Biochemist: How does a small protein grip a largely greasy, helical surface while also satisfying the polar groups scattered across it? Our target is an NAD(P)-binding protein from leotiomyceta, possibly just one domain.

Target sequence: MQYNSPQIDLLVICAGYFAKEKFDALNYDRELLMYKTTAIGPTFLVQNLVSLGLLKEGSRIVLVGGESGSITLRHKSTHGGNYGGHASKAALNMTAKLLSIDLEKKGIAVSVVHTGYLRKQNPDGFFEKGGPDAVKPDEAAKSLKDWIATFDMSKTGQFWSVRGTAGIPSAEVIMGKKVDTSESIQLPW

Starting minibinder: ELYEYMKIDLDTGEFEFVESDVDLEELEEGETVIVDGEEYVVIISENDVKYLADEKDIPLVPQYQ

Modelled complex:
């Protein structure tokens, strides 16, 4: 296998350490870890896989980001905080755009998607409740799968929600969109 | 001196940064080394990229140069 380099047709990167933060209680090491795992790691992963010949023409890359990385969607009606979480996702958005530009000539599509906020599964098998729009991983996976079926070079360099306005508190005030999870929508950066 | 590698699970897409004193540039294809207690072999990809792979085909890819 290691001497045979088959093409990766679809790479889905869902990575990143997250910790909640408030202005008065930042932690330097956790901040660095959020950037490293959320933005830096995925950038190098893509570079490494292209260099190895595993990502090439026809390959598609989905970076699972979040509305939390959108500068446009930050609104004063929500609270601040979560500097590493938001800023590292914004860095991922910028990296994804740059990767899409650099890899377009290689026929490799790159998009960032928001899947909504996922309910975490406890070691005992039960799912934690999330916020109002939190979903189970298999429901998010289905929405992502449906969106991926339409993903090609026409969507490279774009940012999408695969579950409409799910988990986007500012969707109404910023985008003029009421809560609706029935269709995917393109998000502002 | 320590060198940084990225350990990649090709089945899941998970990754981890790993430091090692192994200088991959001083090794040739087919040589074996130990990194974190695991045996790796030096591989050259079809694009002439040198990297390490263990018995489970989990690559360690050098992160600069």
């Amino acid at each position: 296998m290691q001497y045979n380099s088959p093409q990766i047709d679809l790479l889905v990167i869902c990575a990143g350490y997250f910790a909640k933060e408030k202005f008065d209680a930042l932690n330097y090491d956790r901040e660095l870890l959020m950037y490293k795992t959320t933005a830096i790691g995925p950038t190098f992963l893509v570079q490494n896989l292209v260099s190895l010949g595993l990502l090439k023409e026809g390959s598609r890359i989905v970076l699972v980001g979040g509305e939390s990385g959108s500068i446009t969607l930050r609104h004063k009606s929500t609270h601040g905080g979560n500097y590493g979480g938001h800023a590292s996702k914004a860095a991922l958005n910028m990296t994804a755009k740059l990767l899409s530009i650099d890899l377009e000539k290689k026929g490799i599509a790159v998009s960032v998607v928001h899947t909504g906020y996922l309910r975490k599964q406890n070691p005992d098998g039960f799912f934690e409740k999330g916020g109002p729009d939190a979903v189970k991983p298999d429901e998010a996976a289905k929405s992502l799968k449906d969106w991926i079926a339409t993903f090609d070079m026409s969507k490279t360099g774009q940012f999408w929600s695969v579950r409409g306005t799910a988990g986007i508190p500012s969707a109404e005030v910023i985008m003029g969109k009421k809560v609706d999870t029935s269709e995917s929508i393109q998000l502002p950066w | 001196e320590l060198y940084e590698y990225m350990k990649i699970d090709l089945d899941t897409g998970e990754f981890e940064f790993v430091e090692s004193d192994v200088d991959l540039e001083e090794l040739e294809e087919g040589e074996t080394v130990i990194v974190d207690g695991e045996e790796y072999v030096v591989i050259i990809s079809e694009n002439d990229v040198k990297y390490l792979a263990d018995e489970k085909d989990i690559p360690l890819v050098p992160q600069y140069q």

Structural biologist: Such a surface generally calls for close nonpolar packing, with partners for any polar groups that get buried. The structures and binding effects here, however plausible, are computed rather than measured.

Biochemist: Each step alters the best design so far. What comes of changing the binder's Q to A at position 63?

Structural biologist: Predicted affinity falls. Q63, in a loop, hydrogen-bonds to target N48, which alanine's side chain cannot do. That may explain the loss, though the variant has no reliable binding pose. Glutamine stays.

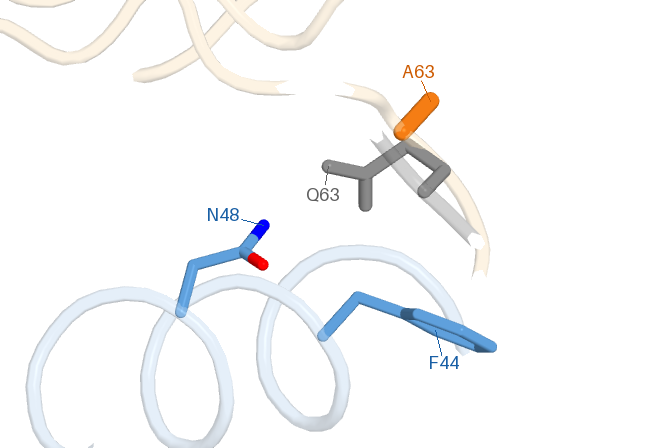
Q to A at position 63 near target F44 and N48, with the old side chain gray, the new one orange and target residues blue. Here and below, any dashes link polar atoms that lie close in one sampled model; the text follows the consensus of the predictions, so the two can differ.

Biochemist: And M to Y at position 6, Y to V at 51 and V to L at 61?

Structural biologist: Together they are expected to reduce affinity, and are dropped. All lie on strands: M6 rests against target G41, F44 and L45, Y51 against L52, and V61 against N48. The new contacts are uncertain, and no single change can be blamed.

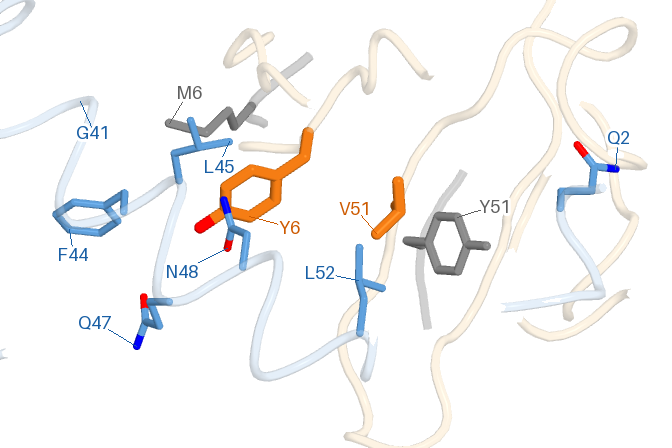
M to Y at 6 and Y to V at 51, overlaid on the earlier pose near target F44, L45 and L52.

Biochemist: What about M to S at position 6, F to R at 15 and S to T at 45?

Structural biologist: Predicted affinity decreases, so none is kept. Binder F15, on the second strand, touches target A15, G41, P42 and L45, while binder S45 meets L52. The variant's placement is unclear, but small polar serine and charged arginine probably suit this nonpolar patch poorly.

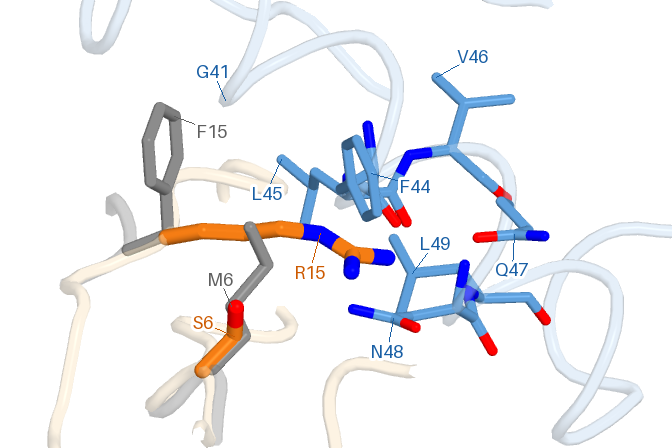
F to R at 15 and M to S at 6, overlaid on the earlier pose near target G41, F44 and L45.

Biochemist: How about F to W at position 15 with D to N at 23?

Structural biologist: Predicted affinity rises, and both carry forward. W15 lies against target G41 and L45, and binder M6 now also reaches N48. Loop position 23 has no lasting contact before or after, so the broader ring is the likelier cause.

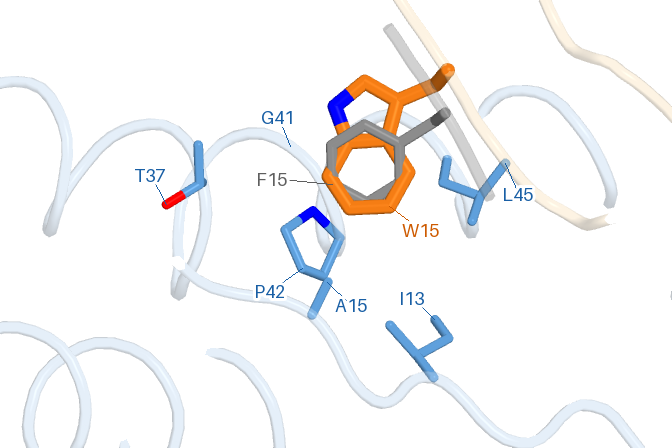
F to W at 15 near target T37, G41, P42 and L45.

Biochemist: Then I to L at position 8 with S to F at 45?

Structural biologist: Predicted affinity falls sharply, and both are discarded. Binder I8, on the first strand, touches target L45 and L49. Binder S45 at this stage hydrogen-bonds to the backbone of target S51. Phenylalanine removes that hydroxyl and may crowd the spot, but there is no dependable pose to check.

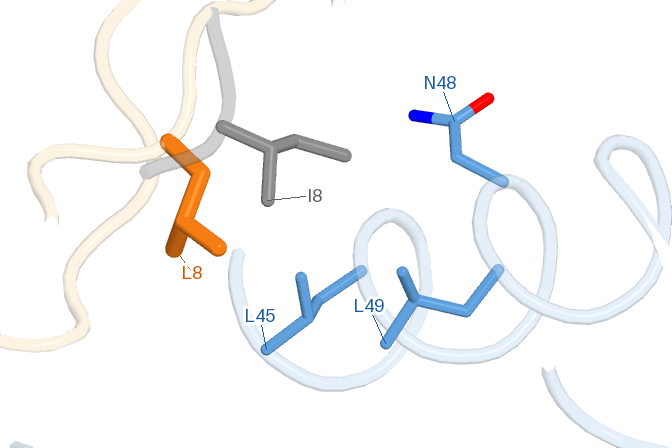
I to L at 8, overlaid on the earlier pose near target L45, N48 and L49.

Biochemist: What does Q to E at position 63 do?

Structural biologist: It is expected to reduce affinity, so Q63 remains. Glutamate has a similar shape, but is charged and cannot donate a hydrogen bond. The pose is uncertain; my inference is that target N48 pairs better with a neutral amide.

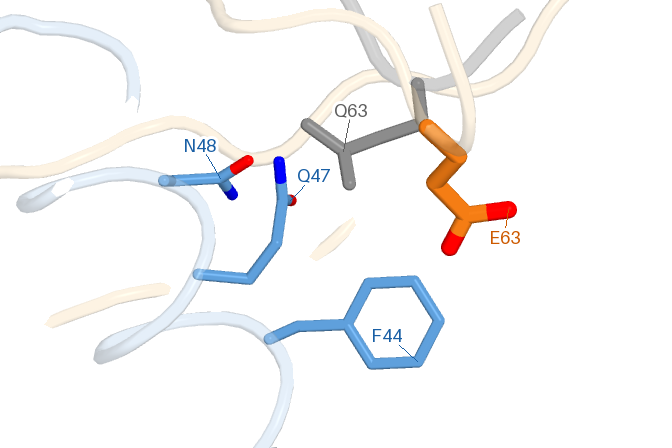
Q to E at 63 near target F44, Q47 and N48.

Biochemist: And P to V at position 59?

Structural biologist: Predicted affinity increases, and V59 is kept. Neither residue consistently touches the target, although binder V49 gains contact with target L52. Valine generally suits a strand better than proline, so the effect may be indirect.

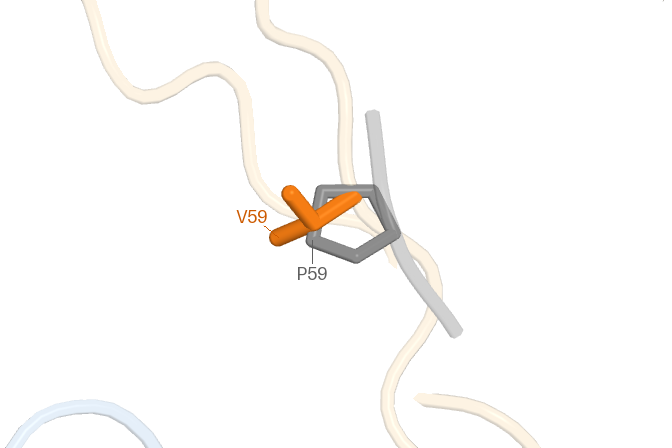
P to V at 59, with no target residue close enough to draw.

Biochemist: What about W to T at position 15?

Structural biologist: Predicted affinity decreases greatly, so W15 stays. Its ring covers target T37, G41 and L45 in the best design so far. Threonine is probably too small to span that surface, and the variant cannot be placed with confidence.

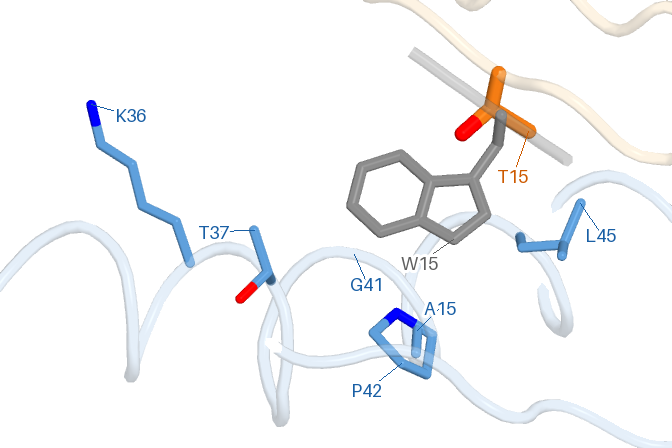
W to T at 15 near target T37, G41 and L45.

Biochemist: Suppose we combine L to W at position 10, W to V at 15 and Y to I at 51?

Structural biologist: That is expected to reduce affinity markedly, and is set aside. It alters the loop residue touching target L54 and removes the rings lying on target G41 and L52. No trustworthy pose emerges. Shrinking W15 is a suspect, given the threonine result, but is not isolated here.

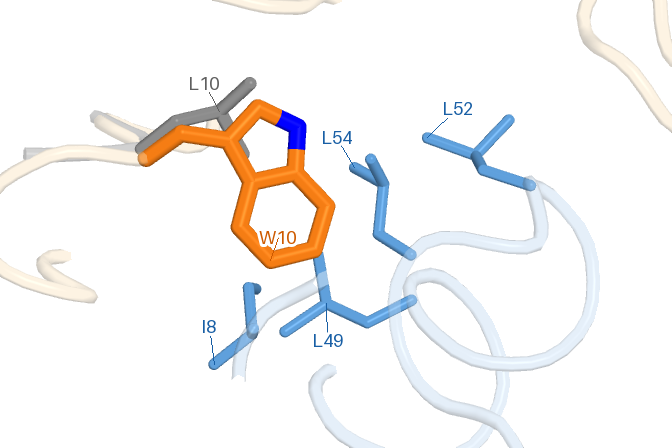
L to W at 10, overlaid on the earlier pose near target L49, L52 and L54.

Biochemist: And L to M at position 10 with Q to T at 63?

Structural biologist: Predicted affinity falls steeply, and neither is retained. Flexible methionine may fit target L54 less snugly than leucine, and threonine may be too short to reach target N48. Without a reliable pose, both ideas are tentative.

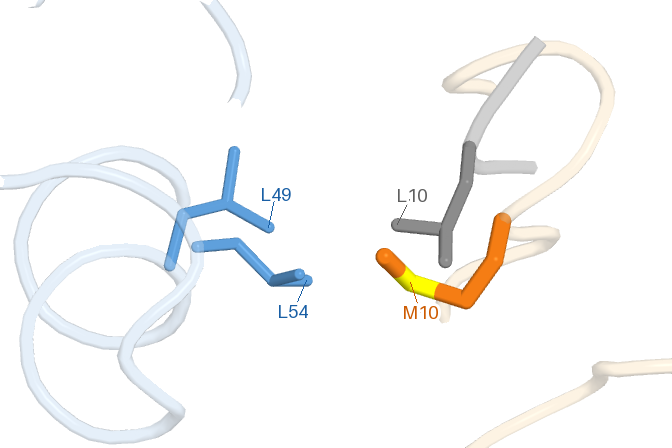
L to M at 10 near target L49 and L54.

Biochemist: What happens with W to F at position 15?

Structural biologist: Predicted affinity decreases. Phenylalanine still meets target G41 and L45, but trades T37 for P42. Because binder N23 is still present, this step isolates tryptophan's advantage, plausibly its greater reach. W15 stays.

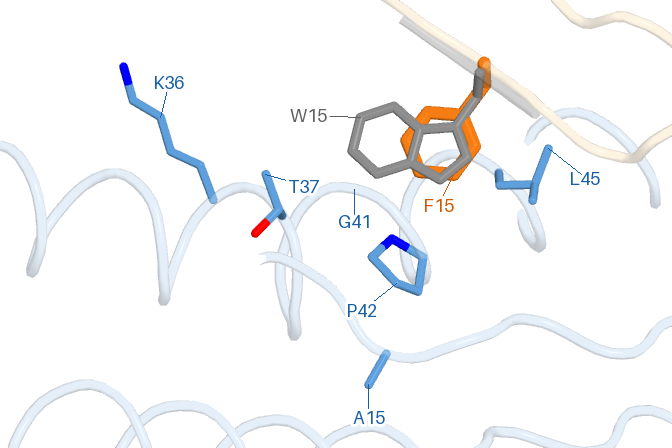
W to F at 15 near target T37, G41, P42 and L45.

Biochemist: How about F to I at position 17, E to Q at 46 and V to A at 49?

Structural biologist: Predicted affinity falls a long way, so the set is dropped. Binder F17 touches target F44, E46 forms a salt bridge from its loop to target K56, and V49 rests on target S51 and L52. The new geometry is unresolved, but lost charge and smaller side chains could each contribute.

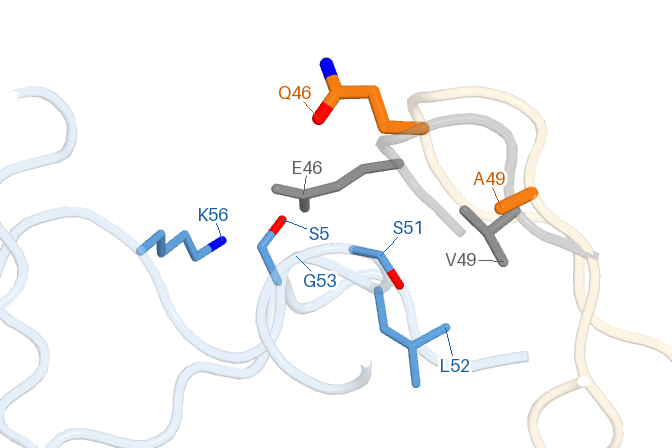
E to Q at 46 and V to A at 49, overlaid on the earlier pose near target S51, L52 and K56.

Biochemist: And L to V at position 10, Y to W at 51 and V to F at 61?

Structural biologist: These are expected to reduce affinity greatly, and are not kept. Binder Y51 and V61 both touch target L52, so enlarging both may crowd it, while valine at 10 may fall short of target L54. The pose is too uncertain to tell.

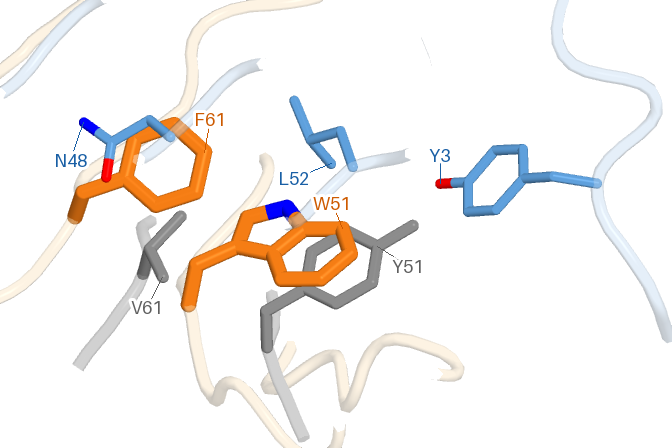
V to F at 61 and Y to W at 51 near target Y3, N48 and L52.

Biochemist: What of G to L at position 13, I to E at 34 and I to K at 43?

Structural biologist: Predicted affinity rises, and all carry forward. G13, on the second strand, only grazes target L45, whereas leucine reaches the target's I8 and L49. Binder V49 loses contact with L52, and strand positions 34 and 43 make no persistent contact either way. Added nonpolar packing is a plausible cause, though not separately tested.

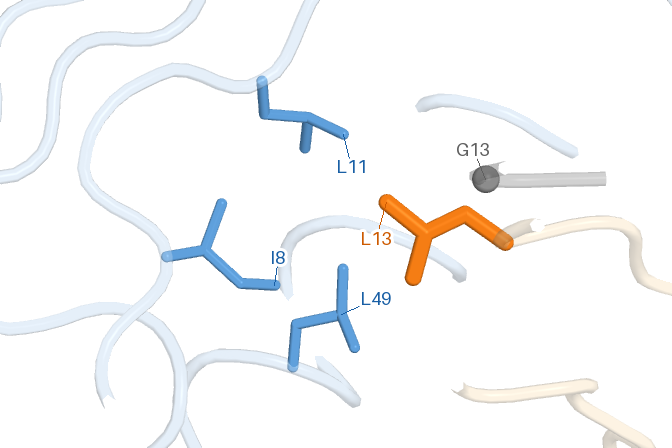
G to L at 13 near target I8, L11 and L49.

Biochemist: Then E to L at position 4, M to F at 6 and D to T at 54?

Structural biologist: They are expected to enhance affinity, and are kept. F6 meets target F44, L45 and N48, just as methionine does, while strand positions 4 and 54 have no steady partners. Binder W15 gains target K36, F17 gains I40 and Q63 gains F44, though L13 loses target I8. The rigid ring may seat the binder better, but the credit belongs to the whole set.

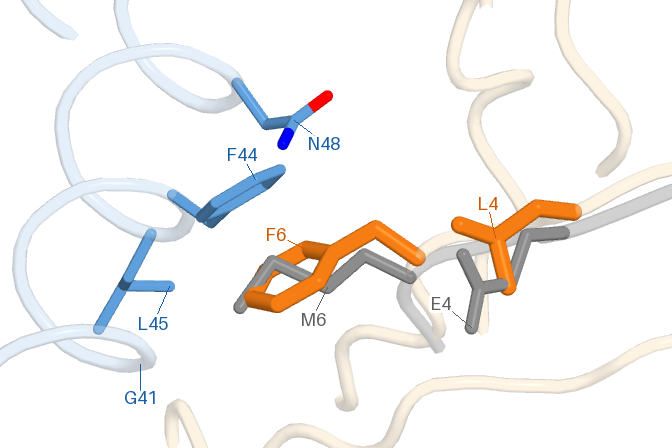
M to F at 6 and E to L at 4, with target G41, F44, L45 and N48.

Biochemist: And F to I at position 6, Y to H at 51 and Q to Y at 63?

Structural biologist: Predicted affinity decreases sharply, so none is adopted. I6 retains only target F44, and Y63 touches F44 but lacks the hydrogen bond to N48. Binder W15 loses target K36 and T37, and F17 loses I40. H51 keeps L52 and adds packing and a hydrogen bond with target Y3, and binder I8 reaches N48, but these gains apparently cannot compensate.

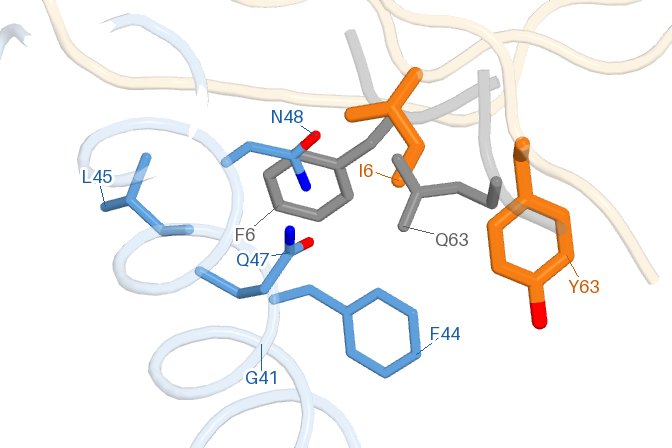
F to I at 6 and Q to Y at 63 near target F44, L45 and N48.

Biochemist: Which design is best overall?

Structural biologist: The one carrying L4, F6, L13, W15, N23, E34, K43, T54 and V59. Together these changes are expected to enhance affinity greatly over the start.

Final sequence: ELYLYFKIDLDTLEWEFVESDVNLEELEEGETVEVDGEEYVVKISENDVKYLATEKDIVLVPQYQ

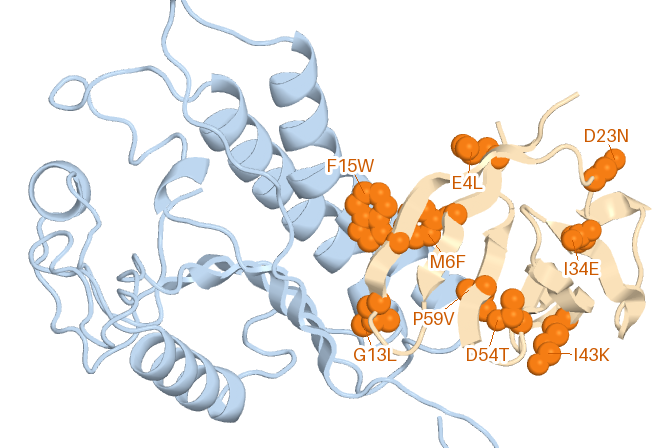
The final complex, with the target pale blue, the binder pale orange and side chains that differ from the start as orange spheres.

Biochemist: So what does this target want from a binder?

Structural biologist: The predictions favor aromatic side chains against its helical surface: W15 on target K36, T37 and G41, F17 on I40 and F44, and F6 on F44, L45 and N48. Beside them, aliphatic I8, L13 and L10 cover target L45, L49 and L54, while V49, Y51 and V61 gather around target S51 and L52.

They also favor polar partners: Q63 for target N48, E46 for K56, and S45 and N47 for the backbone of target S51 and V50. Among the contact residues, support is clearest for tryptophan at 15 and glutamine at 63, since single changes isolate them. The predictions argue against shrinking that ring or replacing that amide and, less certainly, against putting charge on the nonpolar patch, removing the salt bridge or adding bulk around target L52.